Designing a nanobody against a Salinimicrobium response regulator

The target is a response regulator receiver domain-containing protein from Salinimicrobium.

Target sequence: MKTNRELEILIVEDDLIISRLHKFSLKGALKNDIKIVGNGREALSYLDEVAEEKQKILVLLDLNMPVMNGWDFLEACHTRPYANQLVVMVVTSSLFRHDNKRALDYPRVMGFYSKPLRKEHIPQILEHPEVAPLIS

Starting nanobody, numbered sequentially along the chain: QVQLAETGGGLVQPGGARTLSCAASESTFSKLDLGWYRQAPGKPRELVAEIFRFGRINYGDSLKGRFTISRDNAANTVNLQMNNLAPEDTALYYCNAILFRPDDADEYWGQGTQVTVSS

This is the structural model for those sequences.
Amino acid sequence: MKTNRELEILIVEDDLIISRLHKFSLKGALKNDIKIVGNGREALSYLDEVAEEKQKILVLLDLNMPVMNGWDFLEACHTRPYANQLVVMVVTSSLFRHDNKRALDYPRVMGFYSKPLRKEHIPQILEHPEVAPLIS
Amino acid sequence: QVQLAETGGGLVQPGGARTLSCAASESTFSKLDLGWYRQAPGKPRELVAEIFRFGRINYGDSLKGRFTISRDNAANTVNLQMNNLAPEDTALYYCNAILFRPDDADEYWGQGTQVTVSS
């Protein structure tokens, strides 16, 4: 049974090929469990259910998704009791340069990457000070 | 609909200081991304400073250190403090606001206020 200091990893991405690619890339670097959901609503429902059991949650977030997009997710989660447990890395195909400045303005967004993640991005994400101590 | 009104322009001596203020007519002011742009004669409009809704600040490349942007959500104003002004700072200064919606964004511009630094 894992402790409340465990890192949860959540991939929020509606493209099954991209989400599987990201999961495989991460599994090459860590043993932590990885959850995949397809939109912001599923992400919030999951976090509302499990967040109090975890010390940190690394969220790989696409901005463009059906049902509830990544912007709507960021609006909803930053006022949640677990907001300070989130380390959000935006991973998106957005080409609009203002999107990175807007995303990085949200308090818990710690990175902005083009999807699909490249091999050099995995170490950068996992070496973040709030994530690295919790990698198993 | 957001309406923006700039004040504080005018003539300034070289080395002088001036504060520009932009008042917004919108009750959701705290949700706006705000900025100041300028356009000198014969040059394209350029970013001077922007302050995002959660407080992140970004300055134009050549303007950092002399200019300071701030926002007052209680007064519905965004302010630009300009120090050590030079003739090169002569321009029409515009207030800008962006209100994001789930699928789009509304962008608003003021009419501009002229700042002229005497030679």

All structures and effects described here are computed, and none has been measured in an experiment.

The first mutant changes F to G at position 54 of the nanobody, and predicted binding is weaker. In the starting design this CDR2 phenylalanine lies against the target's H78, D105, Y106 and P107, while its backbone hydrogen-bonds to D105. With glycine, the model finds no reliable docking arrangement. Losing the side chain and loosening the loop could both contribute.

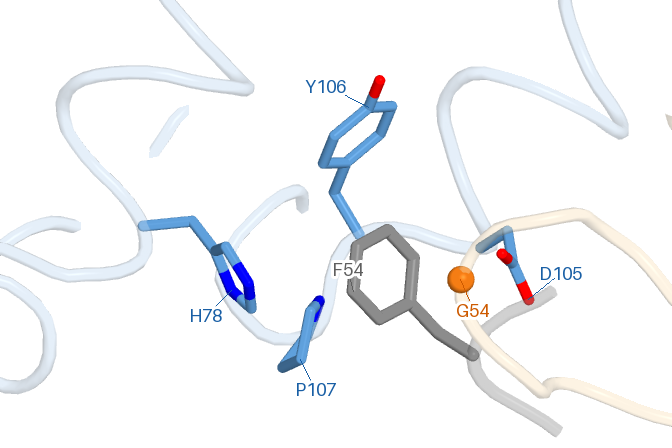
F to G at position 54 beside the target's H78, D105, Y106 and P107, with the old side chain in gray, the new residue in orange and the target's residues in blue. Dashes in these pictures mark polar contacts in a single prediction; the text goes by what most predictions agree on, which may be fewer bonds.

Pairing F to N at position 54 with P to D at position 102 also gives a poorer predicted binder than the starting design. The edits replace that same ring and a CDR3 proline whose backbone hydrogen-bonds to the target's N69. The complex is again uncertain. A small polar asparagine may cover the ring's patch badly, but this mutant cannot separate the two edits.

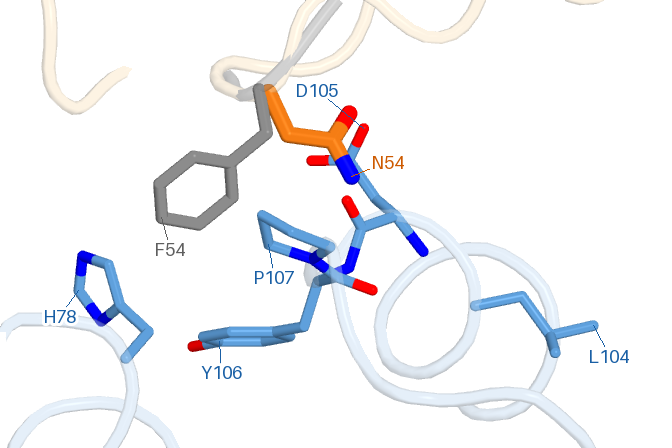
F to N at position 54, laid onto the earlier pose, with the target's H78, L104, D105, Y106 and P107.

Changing E to L at position 50 leaves predicted binding about the same. The glutamate forms a salt bridge with the target's K101, whereas leucine rests against the target's H98. Elsewhere, the nanobody's E107 gains a salt bridge to the target's R97, and its D33 is no longer close to the like-charged target D105. Its R56, however, now lies against the positive target K101. Gains and losses seem to cancel, and the starting design remains the current lead.

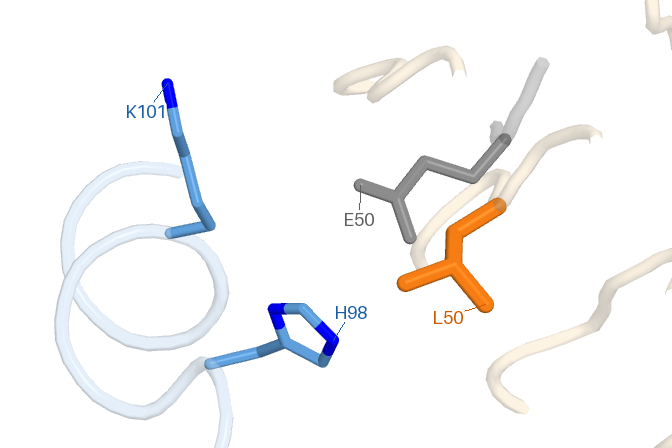
E to L at position 50, with the target's H98 and K101.

The next mutant combines F to L at position 54 with I to E at position 98, and predicted binding is stronger. Leucine gives up the target's P107 but keeps the packing on H78, D105 and Y106, along with the backbone hydrogen bond. In CDR3, the isoleucine has no consistent contact, and the glutamate only grazes the target's H98.

The pose also shifts. The nanobody's R53 gains hydrogen bonds to the target's D105 and Y106, and the backbone of its R101 bonds to the target's R102. The benefit may come from this reseating, though neither edit can be credited alone. Both are carried forward in the current lead.

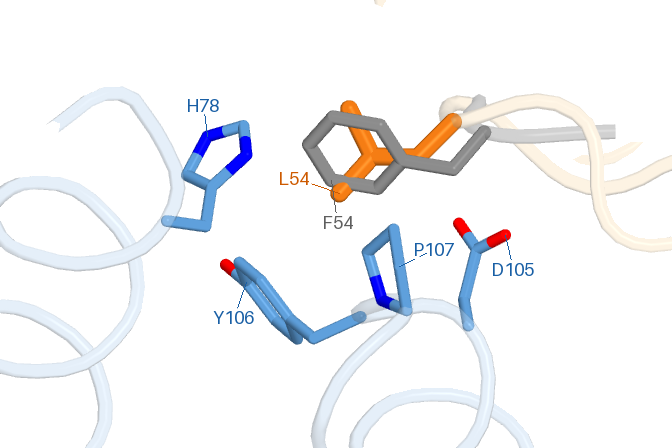
F to L at position 54, with the target's H78, D105, Y106 and P107.

F to P at position 52 is expected to hurt badly. In the current lead, this phenylalanine packs against the target's K101 and D105, and with proline the nanobody has no dependable placement. Proline restricts the backbone and lacks an amide hydrogen, so it may distort the start of the CDR2 loop as well as lose the packing.

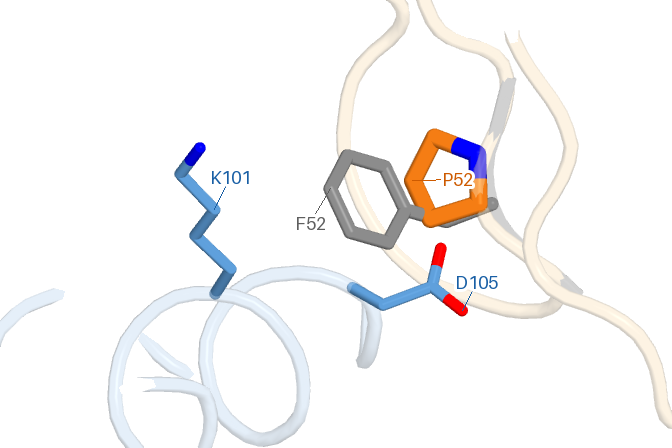
F to P at position 52, laid onto the earlier pose, with the target's K101 and D105.

With L to W at position 54, predicted binding is far weaker. Leucine's fit against the target's H78, D105 and Y106 gives way to an unresolved complex. Since phenylalanine docks here in the starting design, an aromatic ring is evidently acceptable, and the larger indole is probably too bulky.

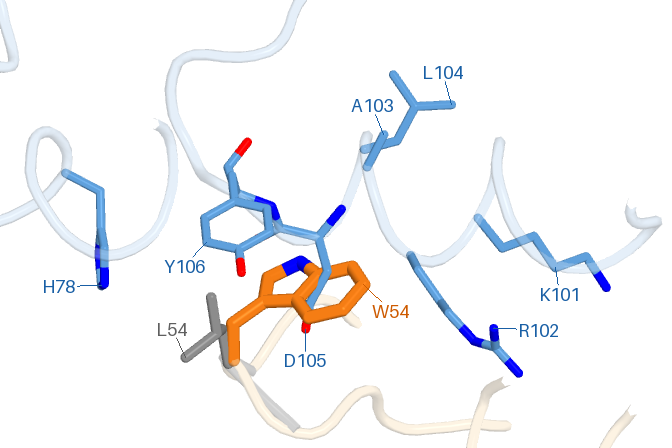
L to W at position 54, laid onto the earlier pose, with the target's H78 and the stretch from K101 to Y106.

Two CDR3 edits, E to P at position 98 and E to L at position 107, make a much poorer predicted binder. The nanobody's E98 only brushes the target's H98, and its E107 has no regular partner, yet the mutant cannot be docked with confidence. The contacts do not explain this. One possibility is that proline disturbs the base of the loop.

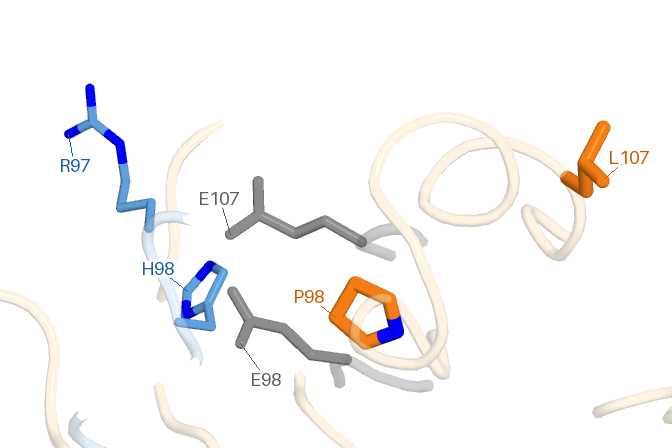
E to P at position 98 and E to L at position 107, with the target's R97 and H98.

Changing R to Q at position 56 together with F to Y at position 100 greatly weakens predicted binding. The arginine lies along the target's L104 and D105, hydrogen-bonding to the backbone of L104 and, through its own backbone, to D105. The phenylalanine packs against the target's W71 and R102. No convincing pose survives the edits. Glutamine is shorter and uncharged, and tyrosine adds a hydroxyl that needs room and a partner, so either could be responsible.

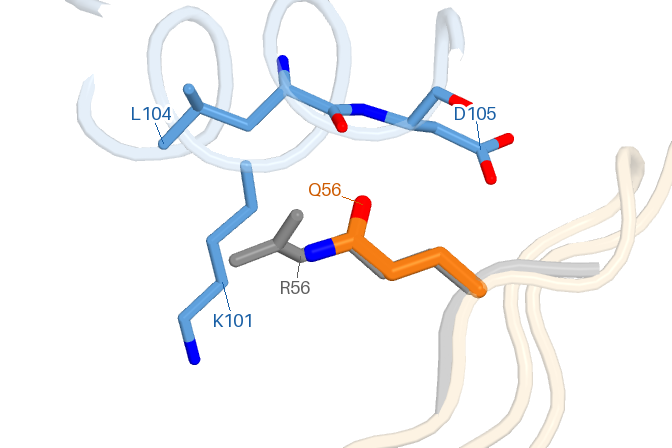
R to Q at position 56, laid onto the earlier pose, with the target's K101, L104 and D105.

F to L at position 52 is expected to help. Leucine packs on the same target residues as the ring, K101 and D105, and the nanobody's E98 now forms a salt bridge with that lysine. The smaller side chain plausibly gives the lysine room to reach the glutamate. This mutant becomes the current lead.

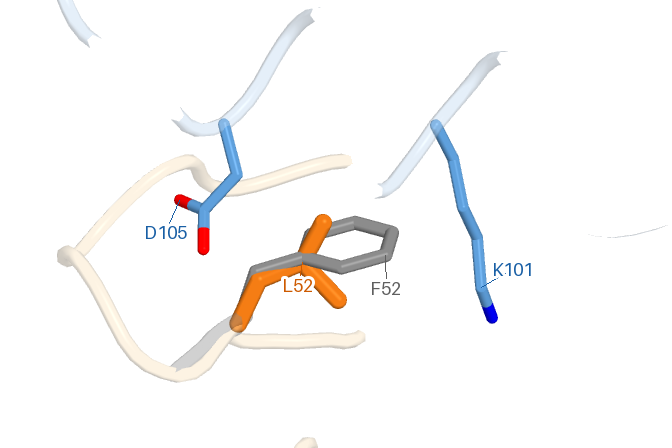
F to L at position 52, with the target's K101 and D105.

Predicted binding falls sharply with L to K at position 54. The leucine's contacts with the target's H78, D105 and Y106 are replaced by no well-defined interface. Although the target's acidic E75 and D105 are nearby, the result suggests that this spot favors nonpolar packing over a flexible, charged side chain.

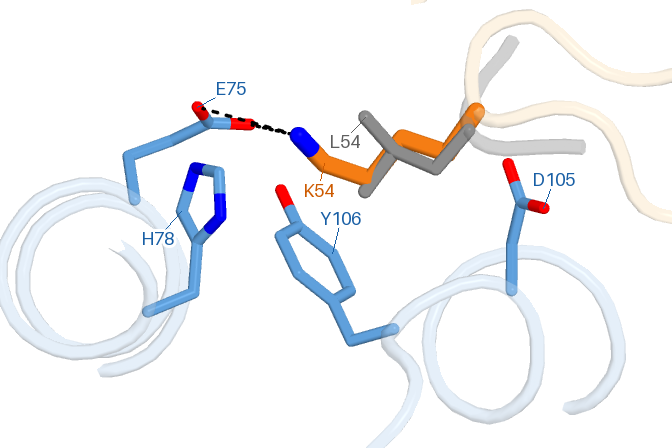
L to K at position 54, with the target's E75, H78, D105 and Y106.

L to Y at position 52 yields a poorer predicted binder. Tyrosine still lies against the target's K101 and D105, but the salt bridge from the nanobody's E98 to that lysine disappears. The bridge is thus absent with both phenylalanine and tyrosine, which supports the idea that a ring here gets in its way.

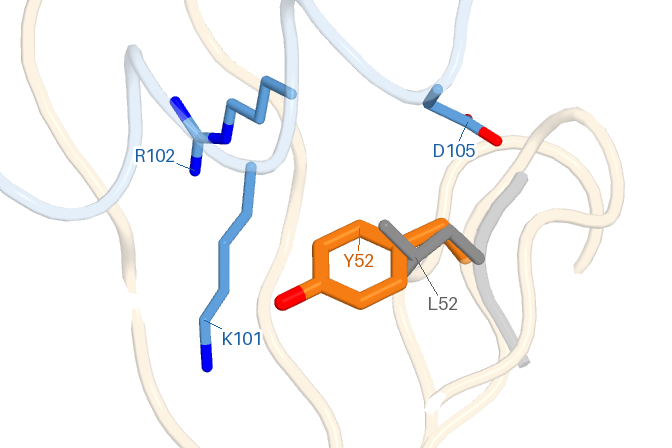
L to Y at position 52, with the target's K101, R102 and D105.

When D to A at position 33 joins P to D at position 102, predicted binding is stronger. In the current lead, D33 in CDR1 forms a salt bridge with the target's R102 but sits close to the target's negative D105. Alanine has no lasting target contact. At position 102, proline packs on the target's W71, and aspartate keeps that contact while adding a hydrogen bond to the target's N69 and a salt bridge to its R102.

The rest of CDR3 adjusts. The nanobody's F100 leaves the target's W71 and gains packing on H98 and K101, its A105 also meets the target's H98, and its D104 loses a backbone hydrogen bond to the target's R102. In effect, the target arginine swaps acidic partners while a likely repulsion disappears. The individual contributions are unknown, and both edits enter the current lead.

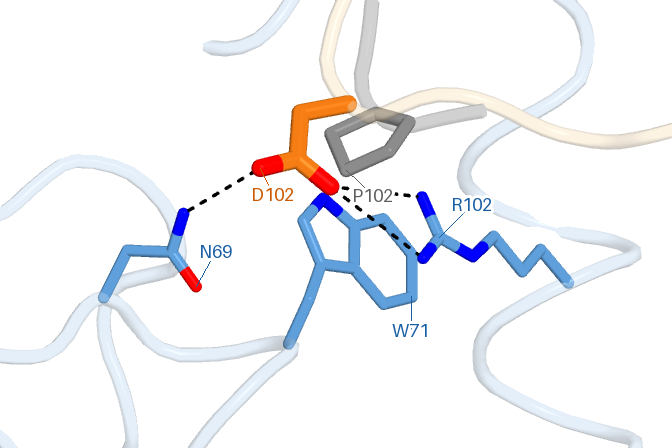
P to D at position 102, with the target's N69, W71 and R102.

L to H at position 54 is expected to hurt. Histidine preserves the packing on the target's H78, D105 and Y106 and the backbone hydrogen bond, but the neighboring nanobody R53 loses its hydrogen bond to the target's Y106. The flat, more polar ring seems to fit the space while seating the loop less well.

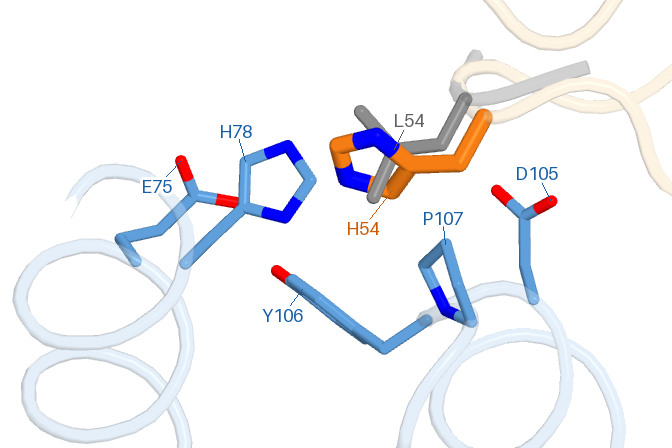
L to H at position 54, with the target's E75, H78, D105, Y106 and P107.

Combining L to V at position 52 with D to N at position 102 weakens predicted binding. Valine retains the contacts with the target's K101 and D105, and the nanobody's E50 gains packing on that lysine. Asparagine makes only a hydrogen bond to the target's R102, losing the aspartate's salt bridge and its contacts with the target's N69 and W71. The missing charge is a likely cause, although the shorter valine may contribute.

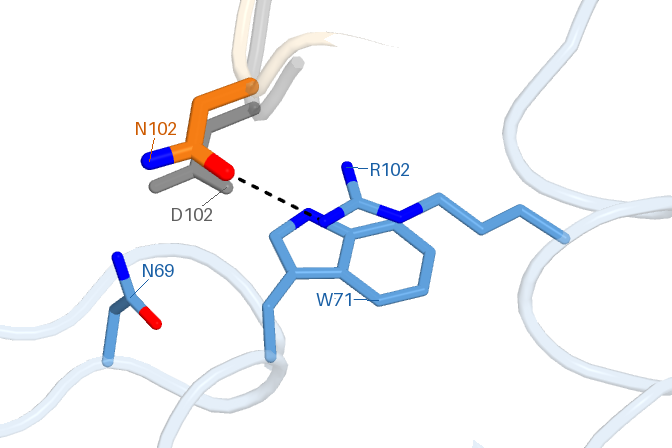
D to N at position 102, with the target's N69, W71 and R102.

L to V at position 54 with G to D at position 55 produces a far poorer predicted binder. The leucine sits against the target's H78, D105 and Y106, and the glycine just skims D105, but the mutant's position on the target is unclear. Valine may be too short, while aspartate could strain the turn or repel the target's D105. Their effects cannot be told apart.

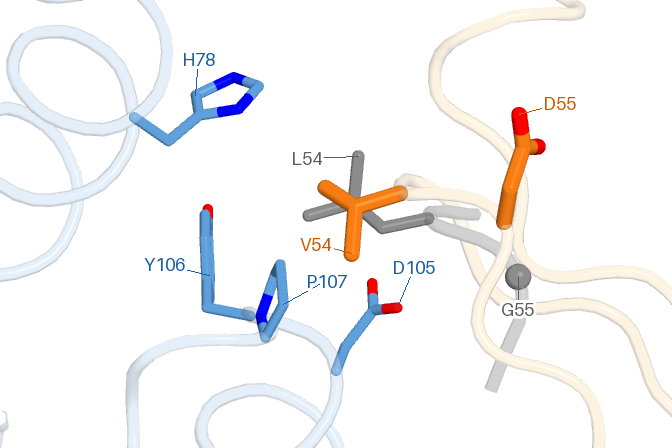
L to V at position 54 and G to D at position 55, with the target's H78, D105, Y106 and P107.

The best design overall carries D to A at position 33, F to L at positions 52 and 54, I to E at position 98 and P to D at position 102. Its predicted binding is far stronger than the starting design's, and its modelled interface is moderately confident.

Final sequence: QVQLAETGGGLVQPGGARTLSCAASESTFSKLALGWYRQAPGKPRELVAEILRLGRINYGDSLKGRFTISRDNAANTVNLQMNNLAPEDTALYYCNAELFRDDDADEYWGQGTQVTVSS

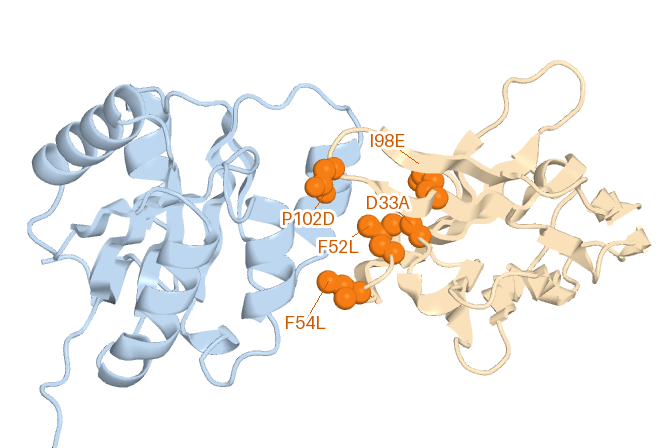
The final complex, with the target in pale blue, the nanobody in pale orange and the side chains that differ from the start as orange spheres.

The predictions favor a binder whose CDR2 gathers around the target's D105. Position 54 suits a medium-sized nonpolar side chain against the target's H78 and Y106, and position 52 suits leucine against the target's K101. On either side of position 54, the nanobody's R53 reaches the target's E75 and Y106 and its R56 reaches L104, while the loop's backbone bonds to D105.

The target's basic residues are best met with well-placed acids: nanobody E98 and the replaceable E50 for K101, and nanobody D102 for R102. The nanobody's F100 supplies packing across the target's H98, K101 and R102, and the favored design has a small neutral residue at position 33.

The predictions argue against glycine, tryptophan, lysine or histidine at position 54, and against proline or an aromatic ring at position 52. Asparagine at 54 or 102, valine at 52 or 54, aspartate at 55, glutamine at 56, proline at 98, tyrosine at 100 and leucine at 107 appear only in unfavorable pairs, so the case against each is less certain.